Scientist: The target is profilin from Plakobranchidae.

Target sequence: MAPDKSKSRTNSTQSSTSSCDNKWEVYTQTLIEKGAVSGFGVYSNTHYHKWTSTLGFRVKPEELRVIISGFEDELPLRVEGIWINNTIYTFTRMGLNRRVMVGRNTASGAGCVLYLCRTCLLVATCEAQQSSLCFTTIERLGDVLTARDF

Starting minibinder: QEFSPEAQEVMDEAYEARREYREKYPDEEELERAAELFFLAMLPLYLASLGNNESSEEAVEEARELIAEALQ

In silico complex, binder last:
Amino acid sequence: MAPDKSKSRTNSTQSSTSSCDNKWEVYTQTLIEKGAVSGFGVYSNTHYHKWTSTLGFRVKPEELRVIISGFEDELPLRVEGIWINNTIYTFTRMGLNRRVMVGRNTASGAGCVLYLCRTCLLVATCEAQQSSLCFTTIERLGDVLTARDF
Amino acid sequence: QEFSPEAQEVMDEAYEARREYREKYPDEEELERAAELFFLAMLPLYLASLGNNESSEEAVEEARELIAEALQ
Repeated sequence: MAPDKSKSRTNSTQSSTSSCDNKWEVYTQTLIEKGAVSGFGVYSNTHYHKWTSTLGFRVKPEELRVIISGFEDELPLRVEGIWINNTIYTFTRMGLNRRVMVGRNTASGAGCVLYLCRTCLLVATCEAQQSSLCFTTIERLGDVLTARDF
Repeated sequence: QEFSPEAQEVMDEAYEARREYREKYPDEEELERAAELFFLAMLPLYLASLGNNESSEEAVEEARELIAEALQ
């Protein structure tokens, strides 16, 4: 039998053993286990599709579009808030030479940290007690990616 | 951001592999897909370096396997 020369992506039959089909989620869950985030995801800047996330973490494409635009002009986010999966965060600051955006949900005290790389957006949420570790963790990850031309 | 020597070696290999991939598939859509592919291949190493320096040997082997698959 001749080897298949075409680039075939393995079609994923939907997995019935479910928990192991996305092995990258196993790695992202370690961020939750460390207490660094309550949720985390990585999304394409151009197509808004998800590269990976912690289990159950979602961000809508239209929310991503607004967030990414806010790195160039944050005024709409200051006025309307940062929305992540229908949860609003008050815009609190832009830092690291406009690479990082931080928000806080005033009702719960939860926070969010968003880091813009060249090709992708890192999105993290945290409880109030986790905000410093979340920021540091996301900053470090984003800096590593940026250094590698991501 | 300090990586073990083994992790640093894989990061260098991934950089070269991604460069080779871009030469083989220079279309802009393929370049975006390459970014995602190599991000996912390196994810175990990136996350291990942030946390507790868990056994990077498994992360290194996983990354090499994914890089090799991408280059086929």

All structures and binding effects here come from a prediction model, not from laboratory measurement.

The first design is Gln1→Ile/Met11→Trp. The binder's Gln1 touches target Arg140, and Met11, in helix 1, touches Arg148.

Colleague: That is predicted to destabilize the complex greatly. Ile1 only grazes Arg140, while Trp11 reaches Val144 as well as Arg148, so extra contact need not mean better fit.

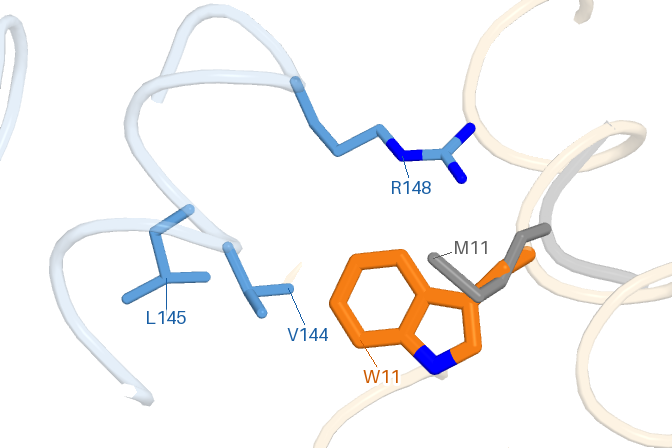
Met11→Trp beside Val144 and Arg148, with the old side chain gray, the new one orange and target residues blue. Here and below, any dashes link polar atoms that lie close in one sampled model; only those that persist from model to model count as bonds in the text.

Scientist: What about Glu36→Asn/Leu40→Ser in helix 2? Glu36 hydrogen-bonds to target His49, and Leu40 lies against Trp24.

Colleague: The pair is predicted to destabilize the complex. Asn36 loses the His49 bond. Ser40 hydrogen-bonds to Trp24, but probably covers its ring less well than leucine.

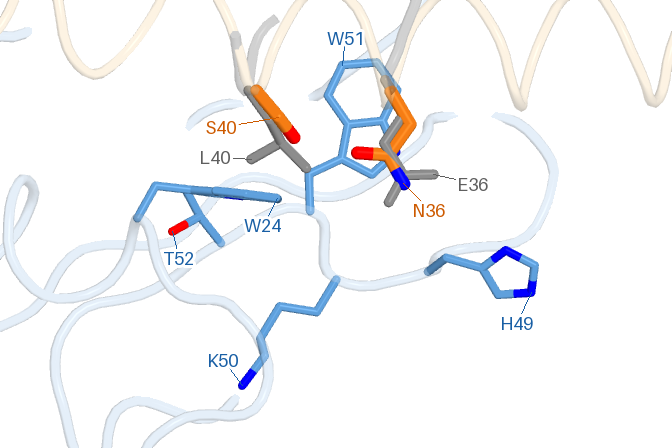
Glu36→Asn/Leu40→Ser near Trp24, His49 and Trp51.

Scientist: Arg18→Trp/Leu47→Glu? Arg18 hydrogen-bonds to the target's backbone at Arg148 and Asp149, while Leu47 meets Tyr27, Thr28 and Leu31.

Colleague: Severe destabilization is predicted, with no reliable binding arrangement. Removing arginine's donors or pushing a charge against a largely nonpolar patch could each be responsible.

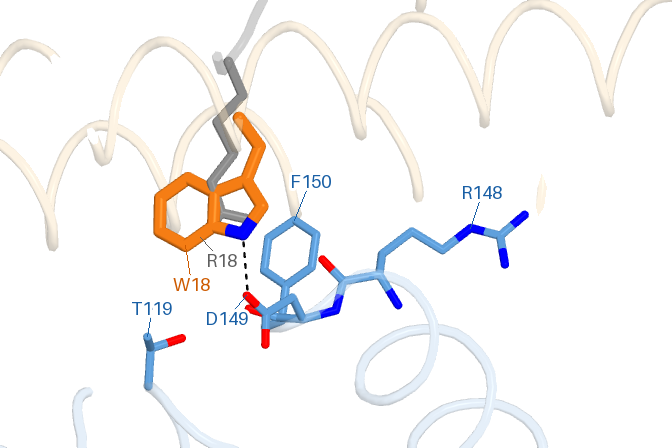
Arg18→Trp near Arg148, Asp149 and Phe150.

Scientist: Ala35→Gly/Phe38→Leu/Leu50→Tyr? In order, they touch the target's Trp51 and Thr119, Phe150, and Arg140 and Leu141.

Colleague: This is predicted to destabilize the complex. Gly35 hardly reaches Trp51, Leu38 keeps Phe150, and Tyr50 moves to Lys34. Glycine may also loosen the helix.

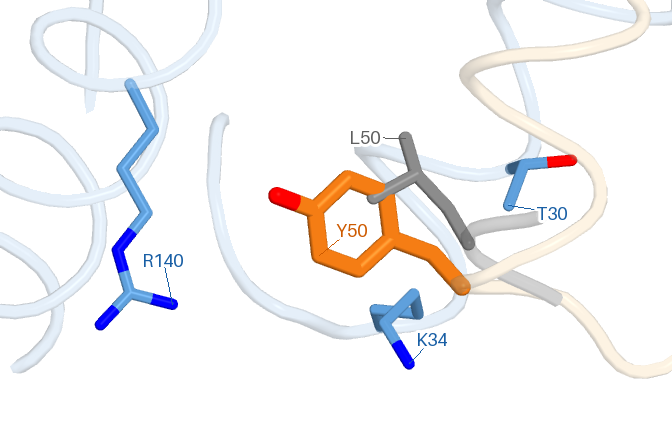
Leu50→Tyr near Lys34 and Arg140, with the old binder overlaid on the new pose.

Scientist: Gln1→Met/Tyr46→Phe? Gln1 touches target Arg140, and Tyr46 rests on Leu141, Val144 and Leu145.

Colleague: Predicted stability is about unchanged, so the starting design remains the incumbent. Met1 adds Val144 and Phe46 keeps all three partners, suggesting the hydroxyl is dispensable here.

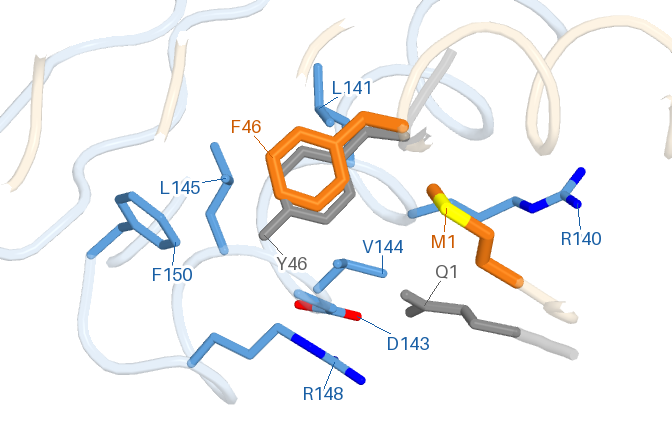
Gln1→Met/Tyr46→Phe near Arg140, Leu141, Val144 and Leu145.

Scientist: Phe3→Val/Met11→Phe/Leu47→Phe? Phe3 contacts target Val144, Met11 contacts Arg148, and Leu47 sits against the Tyr27 helix.

Colleague: Together they are predicted to destabilize the complex. Both new phenylalanines keep the old partners, but Val3 loses Val144, perhaps because it is too short.

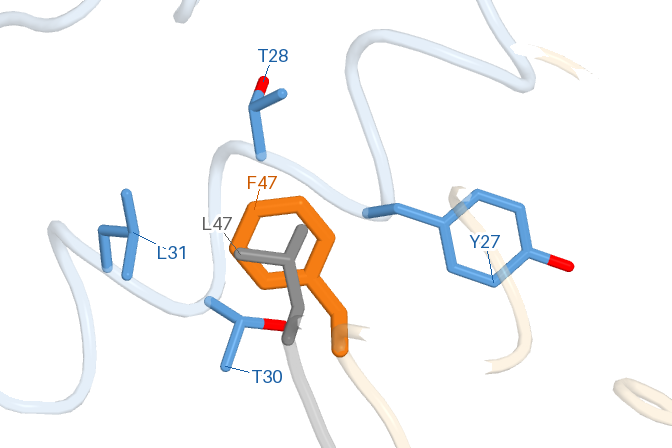
Leu47→Phe beside Tyr27, Thr28 and Leu31.

Scientist: Glu36→Lys/Phe39→Trp? Glu36 bonds to target His49, and Phe39 nestles among Val42, Trp51, Thr52, Leu145 and Phe150.

Colleague: The model predicts destabilization. Lys36 loses the His49 bond, and Trp39 trades Thr52 for Cys120 and Leu122. The larger ring may fit this pocket less comfortably.

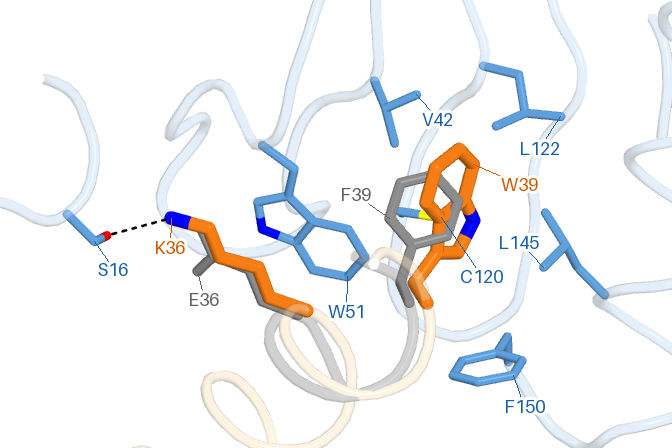
Glu36→Lys/Phe39→Trp near Val42, Trp51, Cys120 and Leu122.

Scientist: Phe39→Lys/Ser49→Asp? Phe39 fills that pocket, and Ser49 makes a backbone hydrogen bond with target Arg140.

Colleague: These are predicted to destabilize the complex sharply, leaving its geometry uncertain. Burying lysine's charge among hydrophobic residues is the likelier cause, though it isn't isolated.

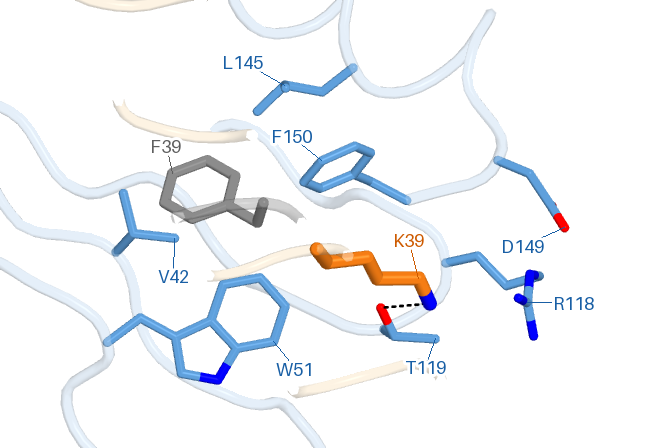
Phe39→Lys near Val42, Trp51, Leu145 and Phe150.

Scientist: Tyr21→Lys/Leu47→Val? Tyr21 has no consistent target partner, while Leu47 touches Tyr27, Thr28 and Leu31.

Colleague: Predicted stability hardly moves, and the incumbent stays. Lys21 remains unengaged, and Val47 touches Tyr27 and Thr30. A smaller aliphatic residue seems tolerable there.

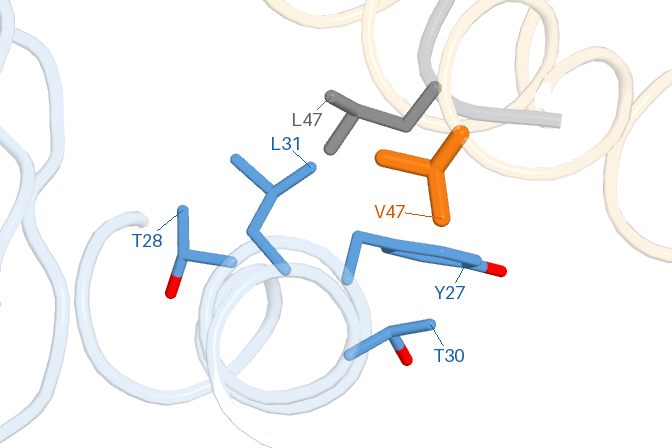
Leu47→Val beside Tyr27, Thr30 and Leu31.

Scientist: Gln1→Leu/Arg18→Tyr? Gln1 touches target Arg140, and Arg18 bonds to the backbone of Arg148 and Asp149.

Colleague: The complex is predicted to be destabilized. Leu1 merely brushes Arg140. Tyr18 keeps the Asp149 bond but loses Arg148, plausibly because one hydroxyl cannot replace arginine's several donors.

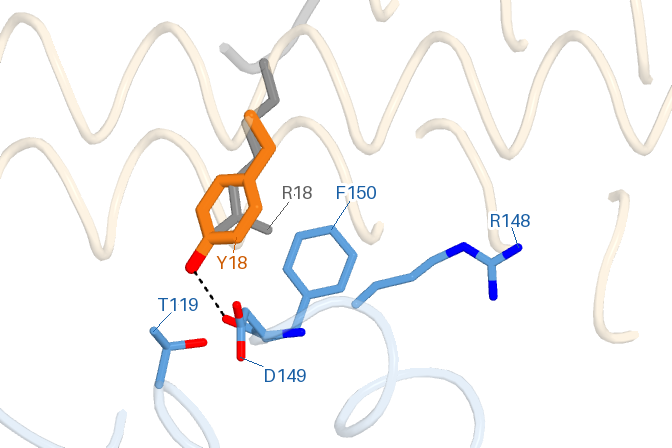
Arg18→Tyr near Arg148, Asp149 and Phe150.

Scientist: Glu28→Pro/Leu66→Ala? Glu28, early in helix 2, has no lasting target contact. Leu66, in helix 3, touches target Trp24.

Colleague: This is predicted to stabilize the complex and becomes the incumbent. Pro28 makes no contact and Ala66 scarcely meets Trp24, so contacts don't explain the gain. Proline might favor the helix's start.

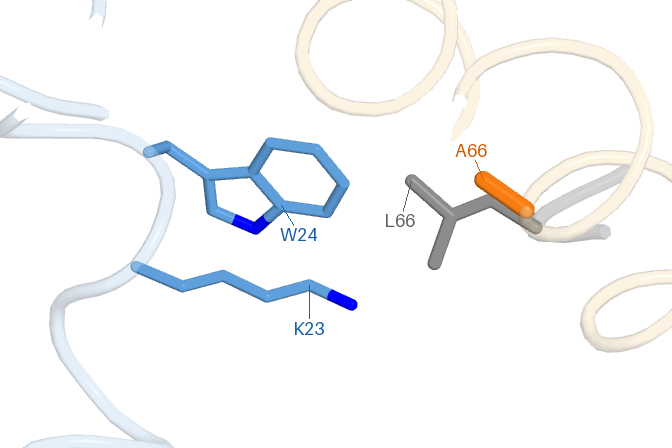
Leu66→Ala near Lys23 and Trp24.

Scientist: On that incumbent, Glu36→Leu/Leu50→Ile? Glu36 bonds to target His49, and Leu50 touches Arg140 and Leu141.

Colleague: Marked destabilization is predicted. Leu36 keeps Trp51 but cannot bond to His49, and Ile50 only skims Leu31, Lys34 and Thr137. Isoleucine's branching may suit this spot poorly.

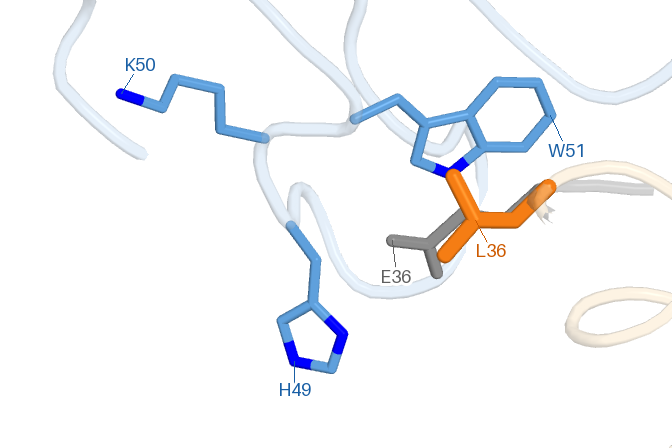
Glu36→Leu near His49 and Trp51.

Scientist: Arg18→Gln/Pro44→Leu? Arg18 holds the target's C-terminal backbone, and Pro44 sits against Trp24 and Tyr27.

Colleague: They are predicted to destabilize the complex substantially. Leu44 keeps both partners, but Gln18, probably too short, loses the backbone bonds and retains only Phe150.

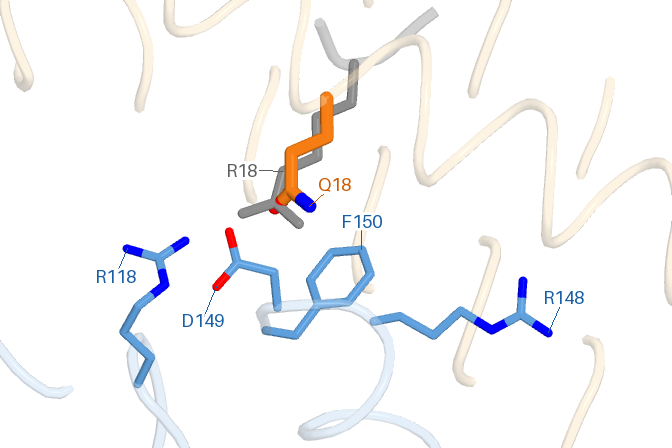
Arg18→Gln near Arg148, Asp149 and Phe150.

Scientist: Glu36→Leu/Phe38→Asp? Glu36 has its bond to target His49, and Phe38 now only grazes Phe150.

Colleague: A large destabilization is predicted, and the binder shifts. The His49 bond disappears, and Tyr46 leaves target Val144 and Leu145. Asp38 lies against Phe150, probably a poor setting for a charge.

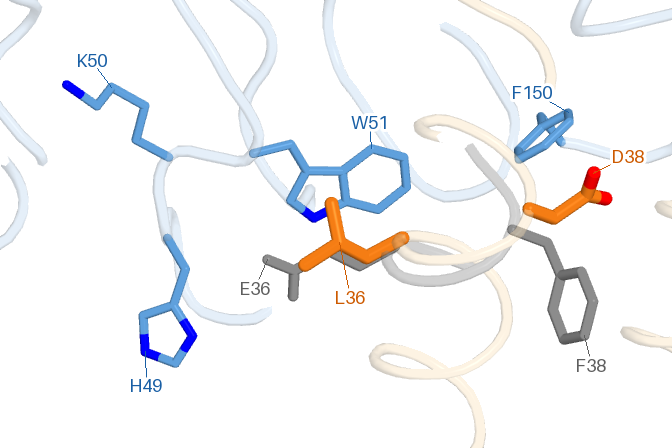
Glu36→Leu/Phe38→Asp near His49, Trp51 and Phe150.

Scientist: Glu32→Asp/Met42→Ile? Glu32 hydrogen-bonds to target Ser44 and touches His47, while Met42 has no stable partner.

Colleague: The pair is predicted to stabilize the complex, and both carry forward. Asp32 keeps those contacts, while Ile42 reaches Phe150 and the binder's Tyr46 bonds to Thr137's backbone. Added hydrophobic packing may help, though neither substitution is isolated.

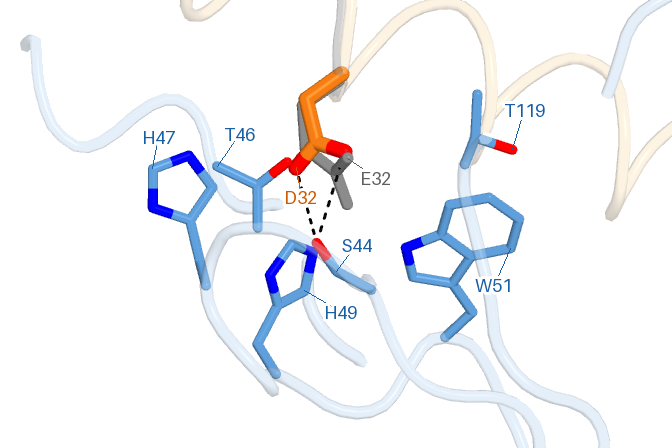
Glu32→Asp near Ser44, Thr46 and His47, with the old binder overlaid on the new pose.

Scientist: Glu29→Tyr/Arg33→Glu? Neither helix 2 residue touches the target consistently.

Colleague: This is predicted to destabilize the complex heavily. Neither replacement makes steady contact, yet the binder's Phe39 loses target Phe150. The cause is unclear, and could lie within the binder's helix.

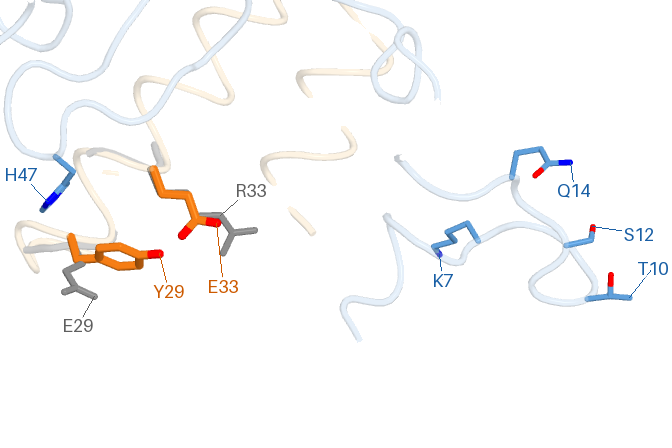
Glu29→Tyr/Arg33→Glu with target Lys7, Thr10, Gln14 and His47.

Scientist: Tyr15→Gln/Ala59→Gly/Glu62→Leu? Tyr15 touches target Arg148. In helix 3, Ala59 has no regular partner, and Glu62 salt-bridges to Lys23 and touches Tyr27.

Colleague: These are predicted to stabilize the complex, giving a new incumbent. Gln15 keeps Arg148, Gly59's backbone bonds to Tyr27, and Leu62 lies across Lys23, Trp24 and Tyr27. Covering those rings may outweigh an exposed salt bridge, but the three share the credit.

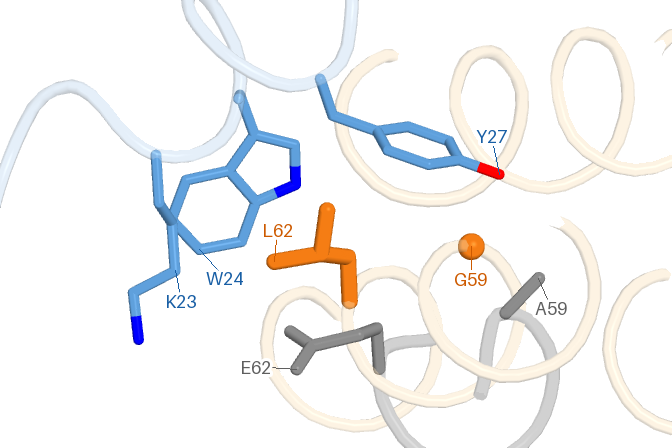
Ala59→Gly/Glu62→Leu beside Lys23, Trp24 and Tyr27.

Scientist: Glu36→Tyr/Leu50→Gln? Glu36 engages target His49 and Trp51, and Leu50 now makes a backbone hydrogen bond with Lys34.

Colleague: Predicted stability stays level, so the incumbent stands. Gln50 also bonds to Lys34. Tyr36 keeps only Trp51, so the His49 bond appears replaceable, perhaps by aromatic packing.

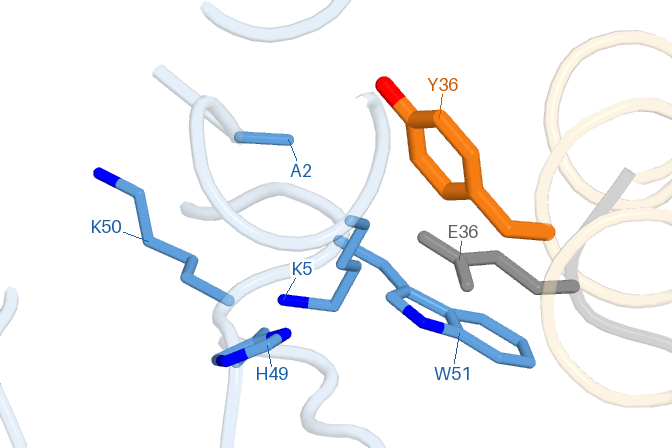
Glu36→Tyr near His49 and Trp51.

Scientist: Pro44→Phe/Leu47→Trp/Leu50→Gln? Pro44 touches target Trp24 and Tyr27, Leu47 touches Tyr27, Thr28 and Leu31, and Leu50 bonds with Lys34.

Colleague: The trio is predicted to destabilize the complex strongly. Phe44 adds Leu31, Trp47 slides toward Ile32, Lys34 and Thr137, and Gln50 nearly loses Lys34. Since Gln50 was tolerated before, the bulky rings probably drive the accompanying shift of the binder.

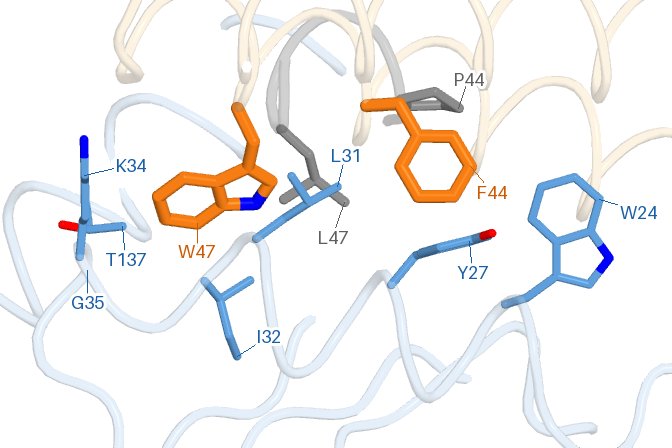
Pro44→Phe/Leu47→Trp near Trp24, Tyr27, Leu31 and Lys34.

Scientist: Which design is best overall?

Colleague: The one carrying Tyr15→Gln/Glu28→Pro/Glu32→Asp/Met42→Ile/Ala59→Gly/Glu62→Leu/Leu66→Ala. It is predicted to form a far more stable complex than the start, with a confidently modelled interface.

Its sequence: QEFSPEAQEVMDEAQEARREYREKYPDPEELDRAAELFFLAILPLYLASLGNNESSEEGVELAREAIAEALQ

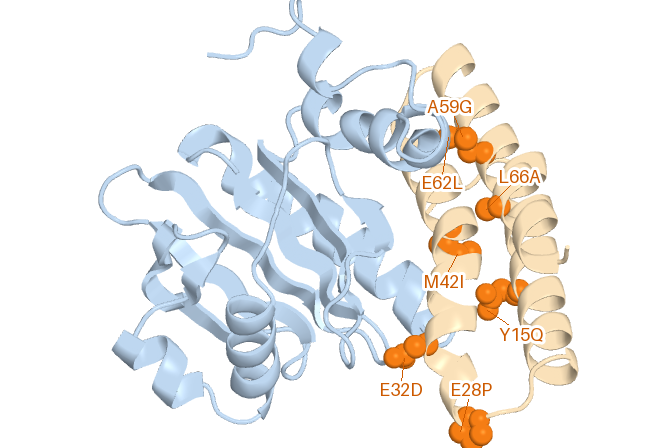
The final complex, with the target pale blue, the binder pale orange and side chains differing from the start as orange spheres.

Scientist: What does this target want from a binder?

Colleague: The predictions favor a hydrophobic center on helix 2. The binder's Phe39 fills the pocket around target Val42, Trp51, Leu145 and Phe150, flanked by Ala35 and Ile42, while an aromatic residue at 46 covers Leu141. Nonaromatic, nonpolar residues at 40, 44, 47 and 62 suit the target's Trp24, Tyr27 and Leu31, with small residues at 59 and 66 alongside.

At the edges, they favor the binder's Arg18 reaching the backbone of target Arg148 and Asp149, Asp32 bonding to Thr46, and glutamate or possibly tyrosine at 36 beside Trp51.

They disfavor charges at binder positions 38, 39 and 47, tryptophan at 39, large rings at 11, 44 and 47, leucine at 36, and replacing Arg18. Even Glu29 and Arg33, without steady contacts, seem worth keeping. Because substitutions came in groups, each preference remains an inference.